Side-chain changes in a minibinder directed at a Xenorhabdus fimbrial operon regulator

The target was a fimbrial operon regulator from Xenorhabdus, possibly a single domain of it. Its site combined helical surface with neighbouring loops, and the 70-residue binder met it mainly through strands and loops. All structures and binding effects described here were computed, not measured.

Target sequence: MNKNLSIAIGNRIRMRRRVLKLSMLSLSKSIGVSQPQLLRCEKGVRQISAAQLFRIAIVLDTPLEWFFTDCFLYFGDVAIPKKTIKNECMH

Starting binder sequence: MRVIRFSDGEYLAFFRRDGKIYALLYDRNGRWIVTDSYARPLAVEEFEGVPSYEEARRAIERAVRRARAQ

In silico complex, binder last:
Amino acid sequence: MNKNLSIAIGNRIRMRRRVLKLSMLSLSKSIGVSQPQLLRCEKGVRQISAAQLFRIAIVLDTPLEWFFTDCFLYFGDVAIPKKTIKNECMH
Amino acid sequence: MRVIRFSDGEYLAFFRRDGKIYALLYDRNGRWIVTDSYARPLAVEEFEGVPSYEEARRAIERAVRRARAQ
């Protein structure tokens, strides 16, 4: 996973967690990681695994594809990056 | 079909069918898991390498039919 994708996914995790009023401690316990590890994932410094992202999607009751919204557009049967993805998700 | 490769060797692809989103995940344990959009597993498939678009589409169709039969 490239760095820009990790940043975009991390931002989405943080956004959703804050909307749901969950602490980093509560979320980290629910998904089985330490709070410092979760902080690094939210900042995009640590690459989140697919398994961790799946657990986060379940805990936050959030569609899995939502975390990729800033990186991809969905067409037909395939997820496709947004038109700005040429400069990565964040640029 | 766009496949997202994670640094730990996992792969993820999304598919839309009948207005719903499904995912296909290779989890490093030799299995491809078909899930709904909320990461709930629907079926397990085996492919040699990354499946073609048609292989993935058919796997999702099988998983949906199986879930409806239950």
């Amino acid at each position: 996973m490239n760095k820009n994708l990790s940043i975009a996914i991390g931002n989405r995790i943080r956004m959703r967690r804050r909307v749901l009023k969950l602490s980093m401690l509560s979320l980290s316990k629910s998904i089985g990681v330490s709070q410092p590890q979760l902080l690094r994932c939210e900042k995009g410094v640590r690459q989140i695994s697919a398994a961790q992202l799946f657990r986060i999607a379940i805990v936050l009751d959030t569609p899995l594809e939502w975390f990729f919204t800033d990186c991809f557009l969905y067409f037909g049967d395939v997820a496709i990056p947004k038109k700005t993805i040429k400069n990565e998700c964040m640029h | 079909m766009r496949v997202i490769r994670f640094s730990d060797g996992e792969y993820l692809a999304f598919f839309r069918r009948d207005g719903k989103i499904y995912a296909l995940l290779y989890d490093r344990n030799g299995r491809w898991i078909v899930t709904d959009s909320y990461a709930r597993p629907l079926a397990v498939e085996e492919f040699e390498g990354v499946p073609s678009y048609e292989e993935a589409r058919r796997a999702i169709e099988r998983a949906v039919r199986r879930a409806r039969a239950q």

Each candidate was made from the current lead, initially the starting binder, and compared with it.

The first candidate combined L12Y and R16N. Binder Leu12 had packed against target Phe54, Leu64 and Phe68, while Arg16 had no steady contact. The variant was predicted to bind far worse and could not be placed reliably. Tyrosine may have been too bulky or polar for that hydrophobic patch.

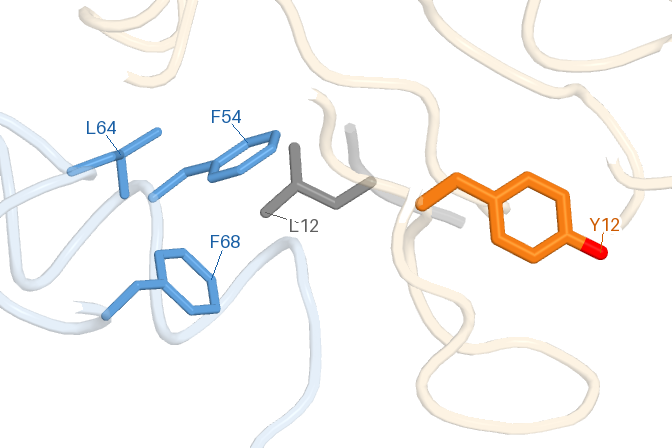
L12Y beside target Phe54, Leu64 and Phe68, with the old side chain gray, the new one orange and target residues blue. These views use one predicted model apiece and draw its polar contacts as dashes; the description keeps to bonds found in a majority of the models.

R5T, D8K and E10I came next. Binder Arg5 and Asp8 had grazed target Met1 and Ser49, respectively, and Glu10 had hydrogen-bonded to the backbone of target Ala50. The modelled hold was much looser, with no dependable pose. Isoleucine cannot form that side-chain bond, one possible cause.

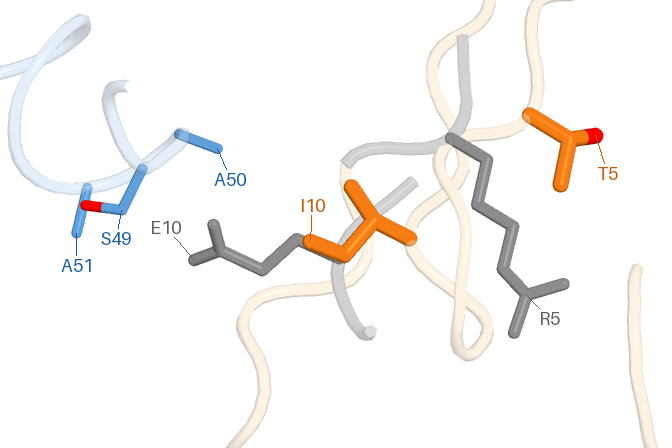
E10I and R5T near target Ser49, Ala50 and Ala51.

T35V was paired with E46R. Binder Thr35 had brushed target Phe54, and Glu46 had no lasting contact. Predicted binding dropped. The pose was uncertain, leaving the cause unclear.

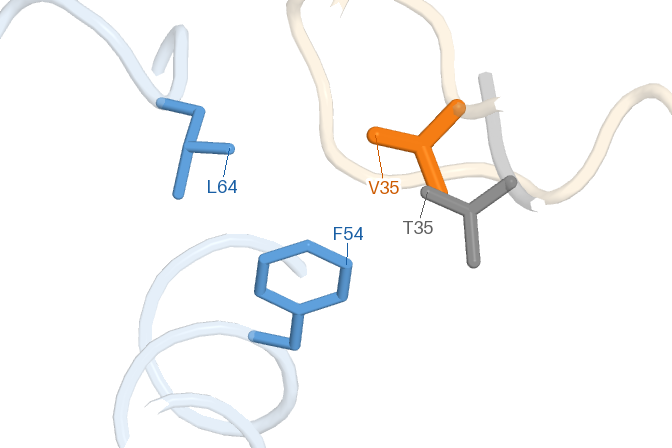
T35V near target Phe54 and Leu64.

Another candidate carried L12D, R17Q and A23L. Binder Leu12 had rested on the target's hydrophobic patch, Ala23 had skimmed target Leu64, and Arg17 had no steady partner. It probably bound far worse, according to the model, and lacked a reliable pose. Burying aspartate among nonpolar side chains was likely costly.

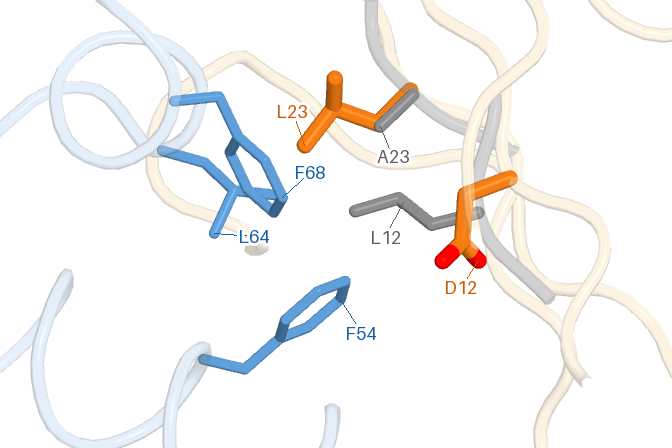
L12D and A23L beside target Phe54, Leu64 and Phe68.

Of the binder residues replaced by M1I, S7V and F15Y, only Ser7 had held a steady contact, a hydrogen bond to target Gln47. The computed hold loosened, and no convincing pose emerged. Losing the serine hydroxyl may have contributed.

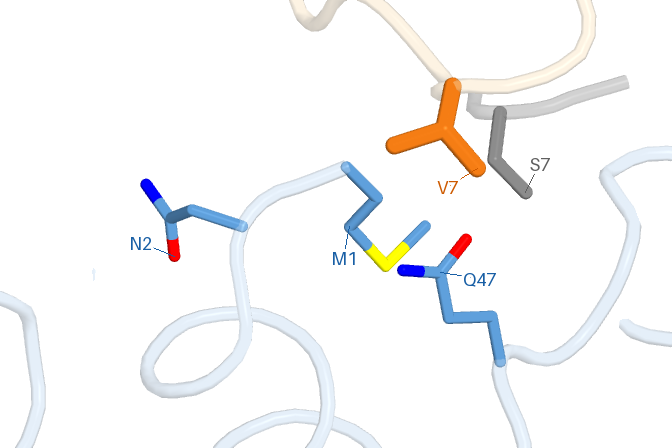
S7V near target Met1, Asn2 and Gln47.

E10D, F14Y and F15L were tried together. Binder Glu10 had bonded to target Ala50, Phe14 had lain against target Leu64, Glu65 and Phe68, and Phe15 had no stable contact. Modelled binding fell, and the placement was doubtful. Aspartate may have been too short, or the tyrosine hydroxyl poorly accommodated.

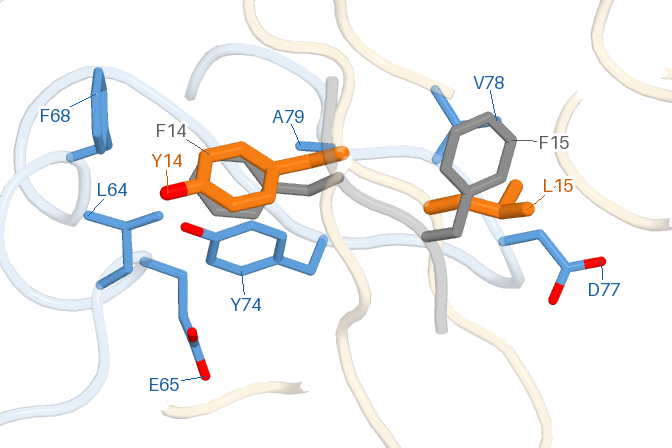
F14Y and F15L near target Leu64, Glu65, Phe68 and Val78.

A39V was combined with E45G. Binder Ala39 had packed against target Phe54 and Ile58, whereas Glu45 had no steady contact. The variant was predicted to bind better and became the current lead. Val39 kept both partners, the pose shifted, and binder Ser37 gained a hydrogen bond to target Glu65. Valine plausibly filled the nonpolar space more fully, although its effect was not separated from that of E45G.

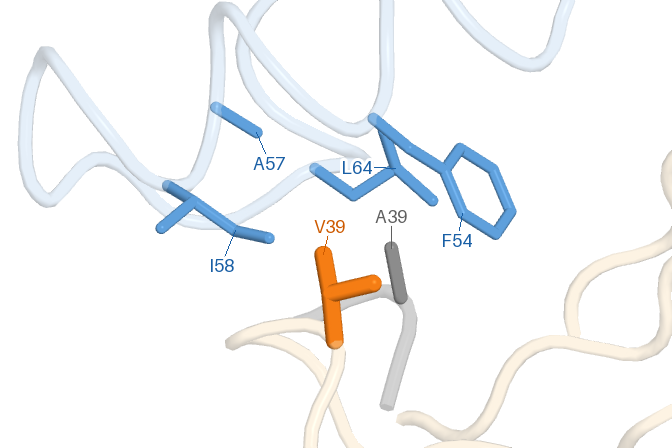
A39V beside target Phe54, Ala57, Ile58 and Leu64.

R2A and V39E followed. Binder Arg2 had leaned on target Phe72, and Val39 on target Phe54 and Ile58. The expected hold was far looser, without a trustworthy pose. Glutamate probably suited those hydrophobic neighbours poorly, and alanine lacked arginine's reach.

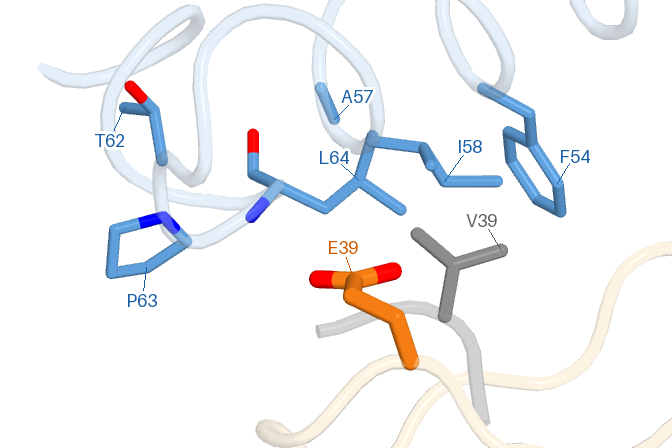
V39E beside target Phe54, Ile58 and Leu64.

In the candidate with M1F and I21V, binder Met1 had lacked steady contact and Ile21 had touched target Glu65. Predicted binding dropped. The pose moved, but Val21 still met Glu65 and Phe1 found no partner, so the contacts did not explain the loss.

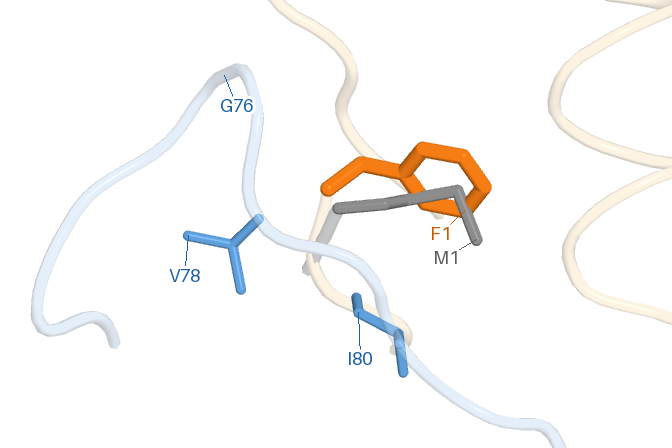
M1F near target Gly76, Val78 and Ile80.

D8N and F14R replaced binder Asp8, which had grazed target Ser49, and Phe14, which had covered target Leu64, Glu65 and Phe68. The variant was computed to bind far worse, with no reliable placement. Despite the nearby glutamate, arginine was probably a poor substitute for a ring on this largely nonpolar surface.

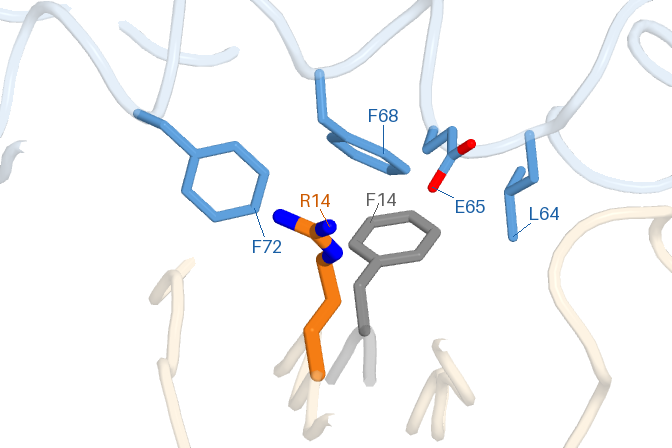
F14R beside target Leu64, Glu65, Phe68 and Phe72.

R17V, D27S and T35V altered binder residues that had no steady target contact in the current lead. The modelled hold tightened, and all three were carried forward. In a shifted pose, binder Val35 packed against target Phe54 and Val3 reached target Pro81, while binder Glu10 and Leu12 stopped packing on target Ala50 and Leu64, respectively. Exchanging threonine's hydroxyl for a methyl may have suited Phe54. If so, the earlier loss with T35V reflected E46R or the different background.

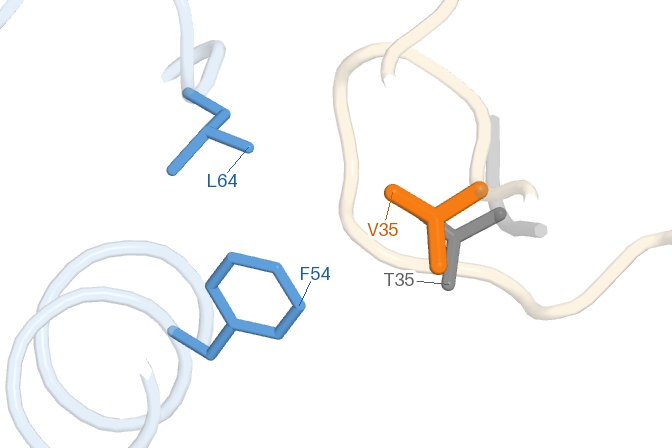
T35V beside target Phe54 and Leu64.

I4Y, F6I and F14I were introduced together. Binder Ile4 had contacted target Leu5, Phe68 and Phe75; Phe6, target Met1, Ser49 and Ala50; and Phe14, target Leu64, Glu65, Phe68 and Phe75. Predicted binding fell sharply, and the pose was unresolved. The replacements remained largely hydrophobic, suggesting that shape also mattered.

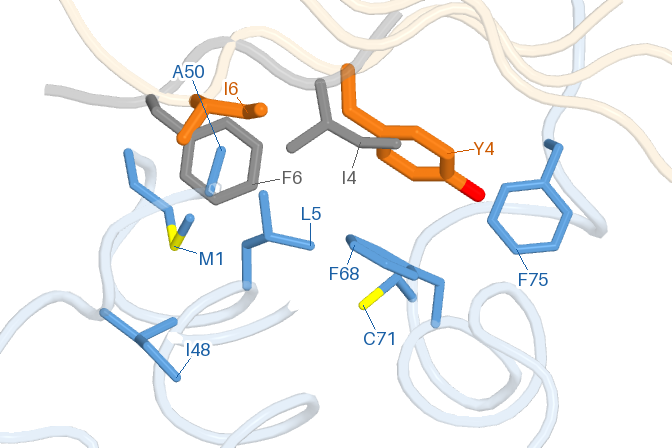
F6I and I4Y near target Met1, Leu5, Ala50, Phe68 and Phe75.

Y11I was paired with V50P. Binder Tyr11 had rested on target Pro81, and Val50 had no lasting contact. The variant probably bound about equally, by prediction, and was not retained. Neither new residue made steady contact, and binder Val3 also left target Pro81, suggesting that this proline contributed little.

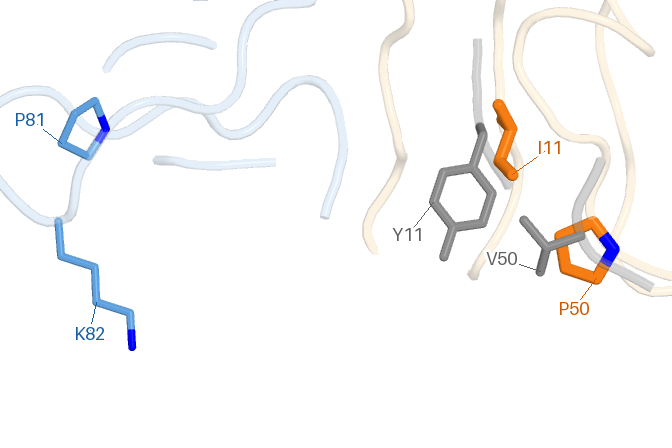
Y11I and V50P, with target Pro81 and Lys82.

I60V and R68A affected binder helix residues without steady target contacts. The computed hold was tighter, making this the current lead. The pose shifted and binder Val3 lost target Pro81, but neither new side chain engaged the target. The contacts left the gain unexplained.

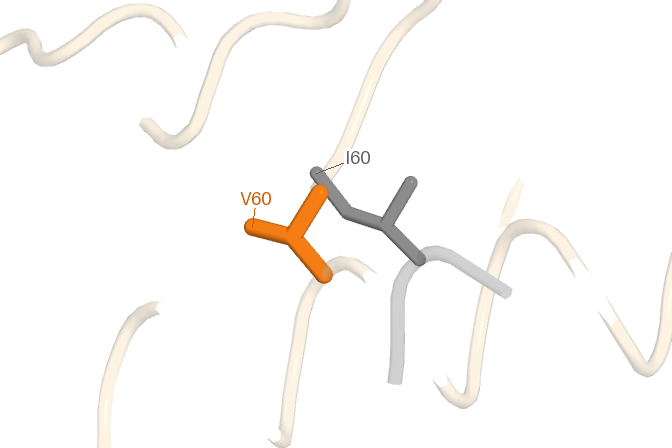
I60V, with no target residue close enough to be drawn.

R5I, D8Y and R57G were then tested. Binder Arg5 had brushed target Met1 and Met90, Asp8 had brushed target Ser49 and Ala50, and Arg57 had no steady partner. Modelled binding dropped. In the altered pose, only Ile5 retained a light contact, with target Met1. Lost peripheral contacts, or glycine destabilizing the binder's helix, could have been responsible.

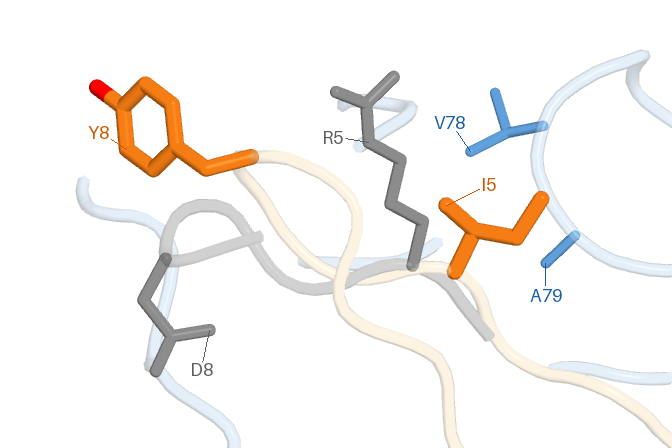
R5I and D8Y, with target Val78 and Ala79.

E10V and F14M replaced binder Glu10, by then only grazing target Ala50, and Phe14, which had packed against target Leu64, Glu65, Phe68 and Val78. The variant was predicted to bind worse. The pose shifted: Val10 packed on target Ala50, and Met14 met target Glu65, Phe68 and Phe75, with a backbone hydrogen bond to Gly76. Binder Asp8 and Phe15 also gained contacts. However, binder Leu12, Leu25 and Val35 lost target Phe68, Ala50 and Phe54, respectively, and this central packing probably outweighed the gains.

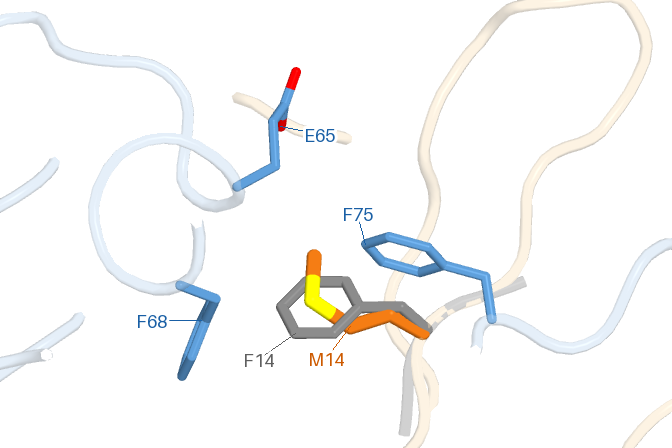
F14M beside target Glu65, Phe68 and Phe75.

The best design overall carried R17V, D27S, T35V, A39V, E45G, I60V and R68A. It was predicted to bind far better than the starting binder, with a confidently modelled interface.

Final binder sequence: MRVIRFSDGEYLAFFRVDGKIYALLYSRNGRWIVVDSYVRPLAVGEFEGVPSYEEARRAVERAVRRAAAQ

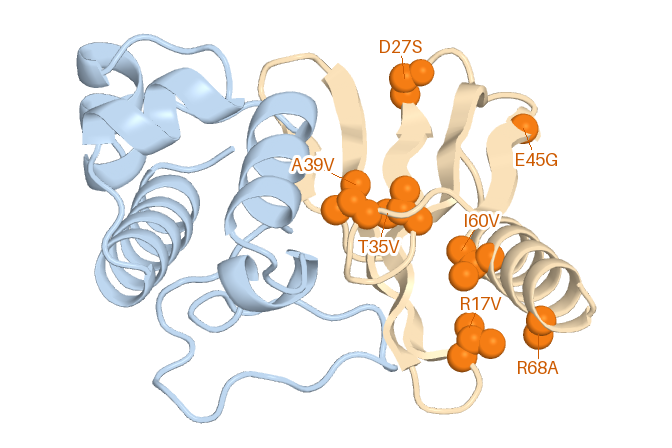
The final complex, with the target pale blue, the binder pale orange and side chains that differ from the start as orange spheres.

The predictions favored hydrophobic coverage of target Phe54, Ile58, Leu64 and Phe68. Binder Leu12 bridged the two phenylalanines, Ile4 and Phe14 lay on Phe68, and Leu25, Val35 and Val39 gathered around Phe54, with Val39 also reaching Ile58. Binder Phe6 covered the region around target Ala50, and Tyr38 lay along target Asp61 to Pro63. Polar contacts bordered this core: binder Ser37 hydrogen-bonded to target Glu65 and, backbone to backbone, to Leu64; Arg2 engaged target Tyr74 and Glu88; and Tyr53 bonded to target Asp77.

The predictions thus favored leucine at binder position 12, phenylalanine at 6 and 14, and compact nonpolar side chains at 4, 35 and 39. They disfavored candidates with charge at 12, 14 or 39, tyrosine at 4, 12 or 14, or any tested replacement of Phe14 or Glu10. Because changes were always made in groups, these single-position preferences remained inferences.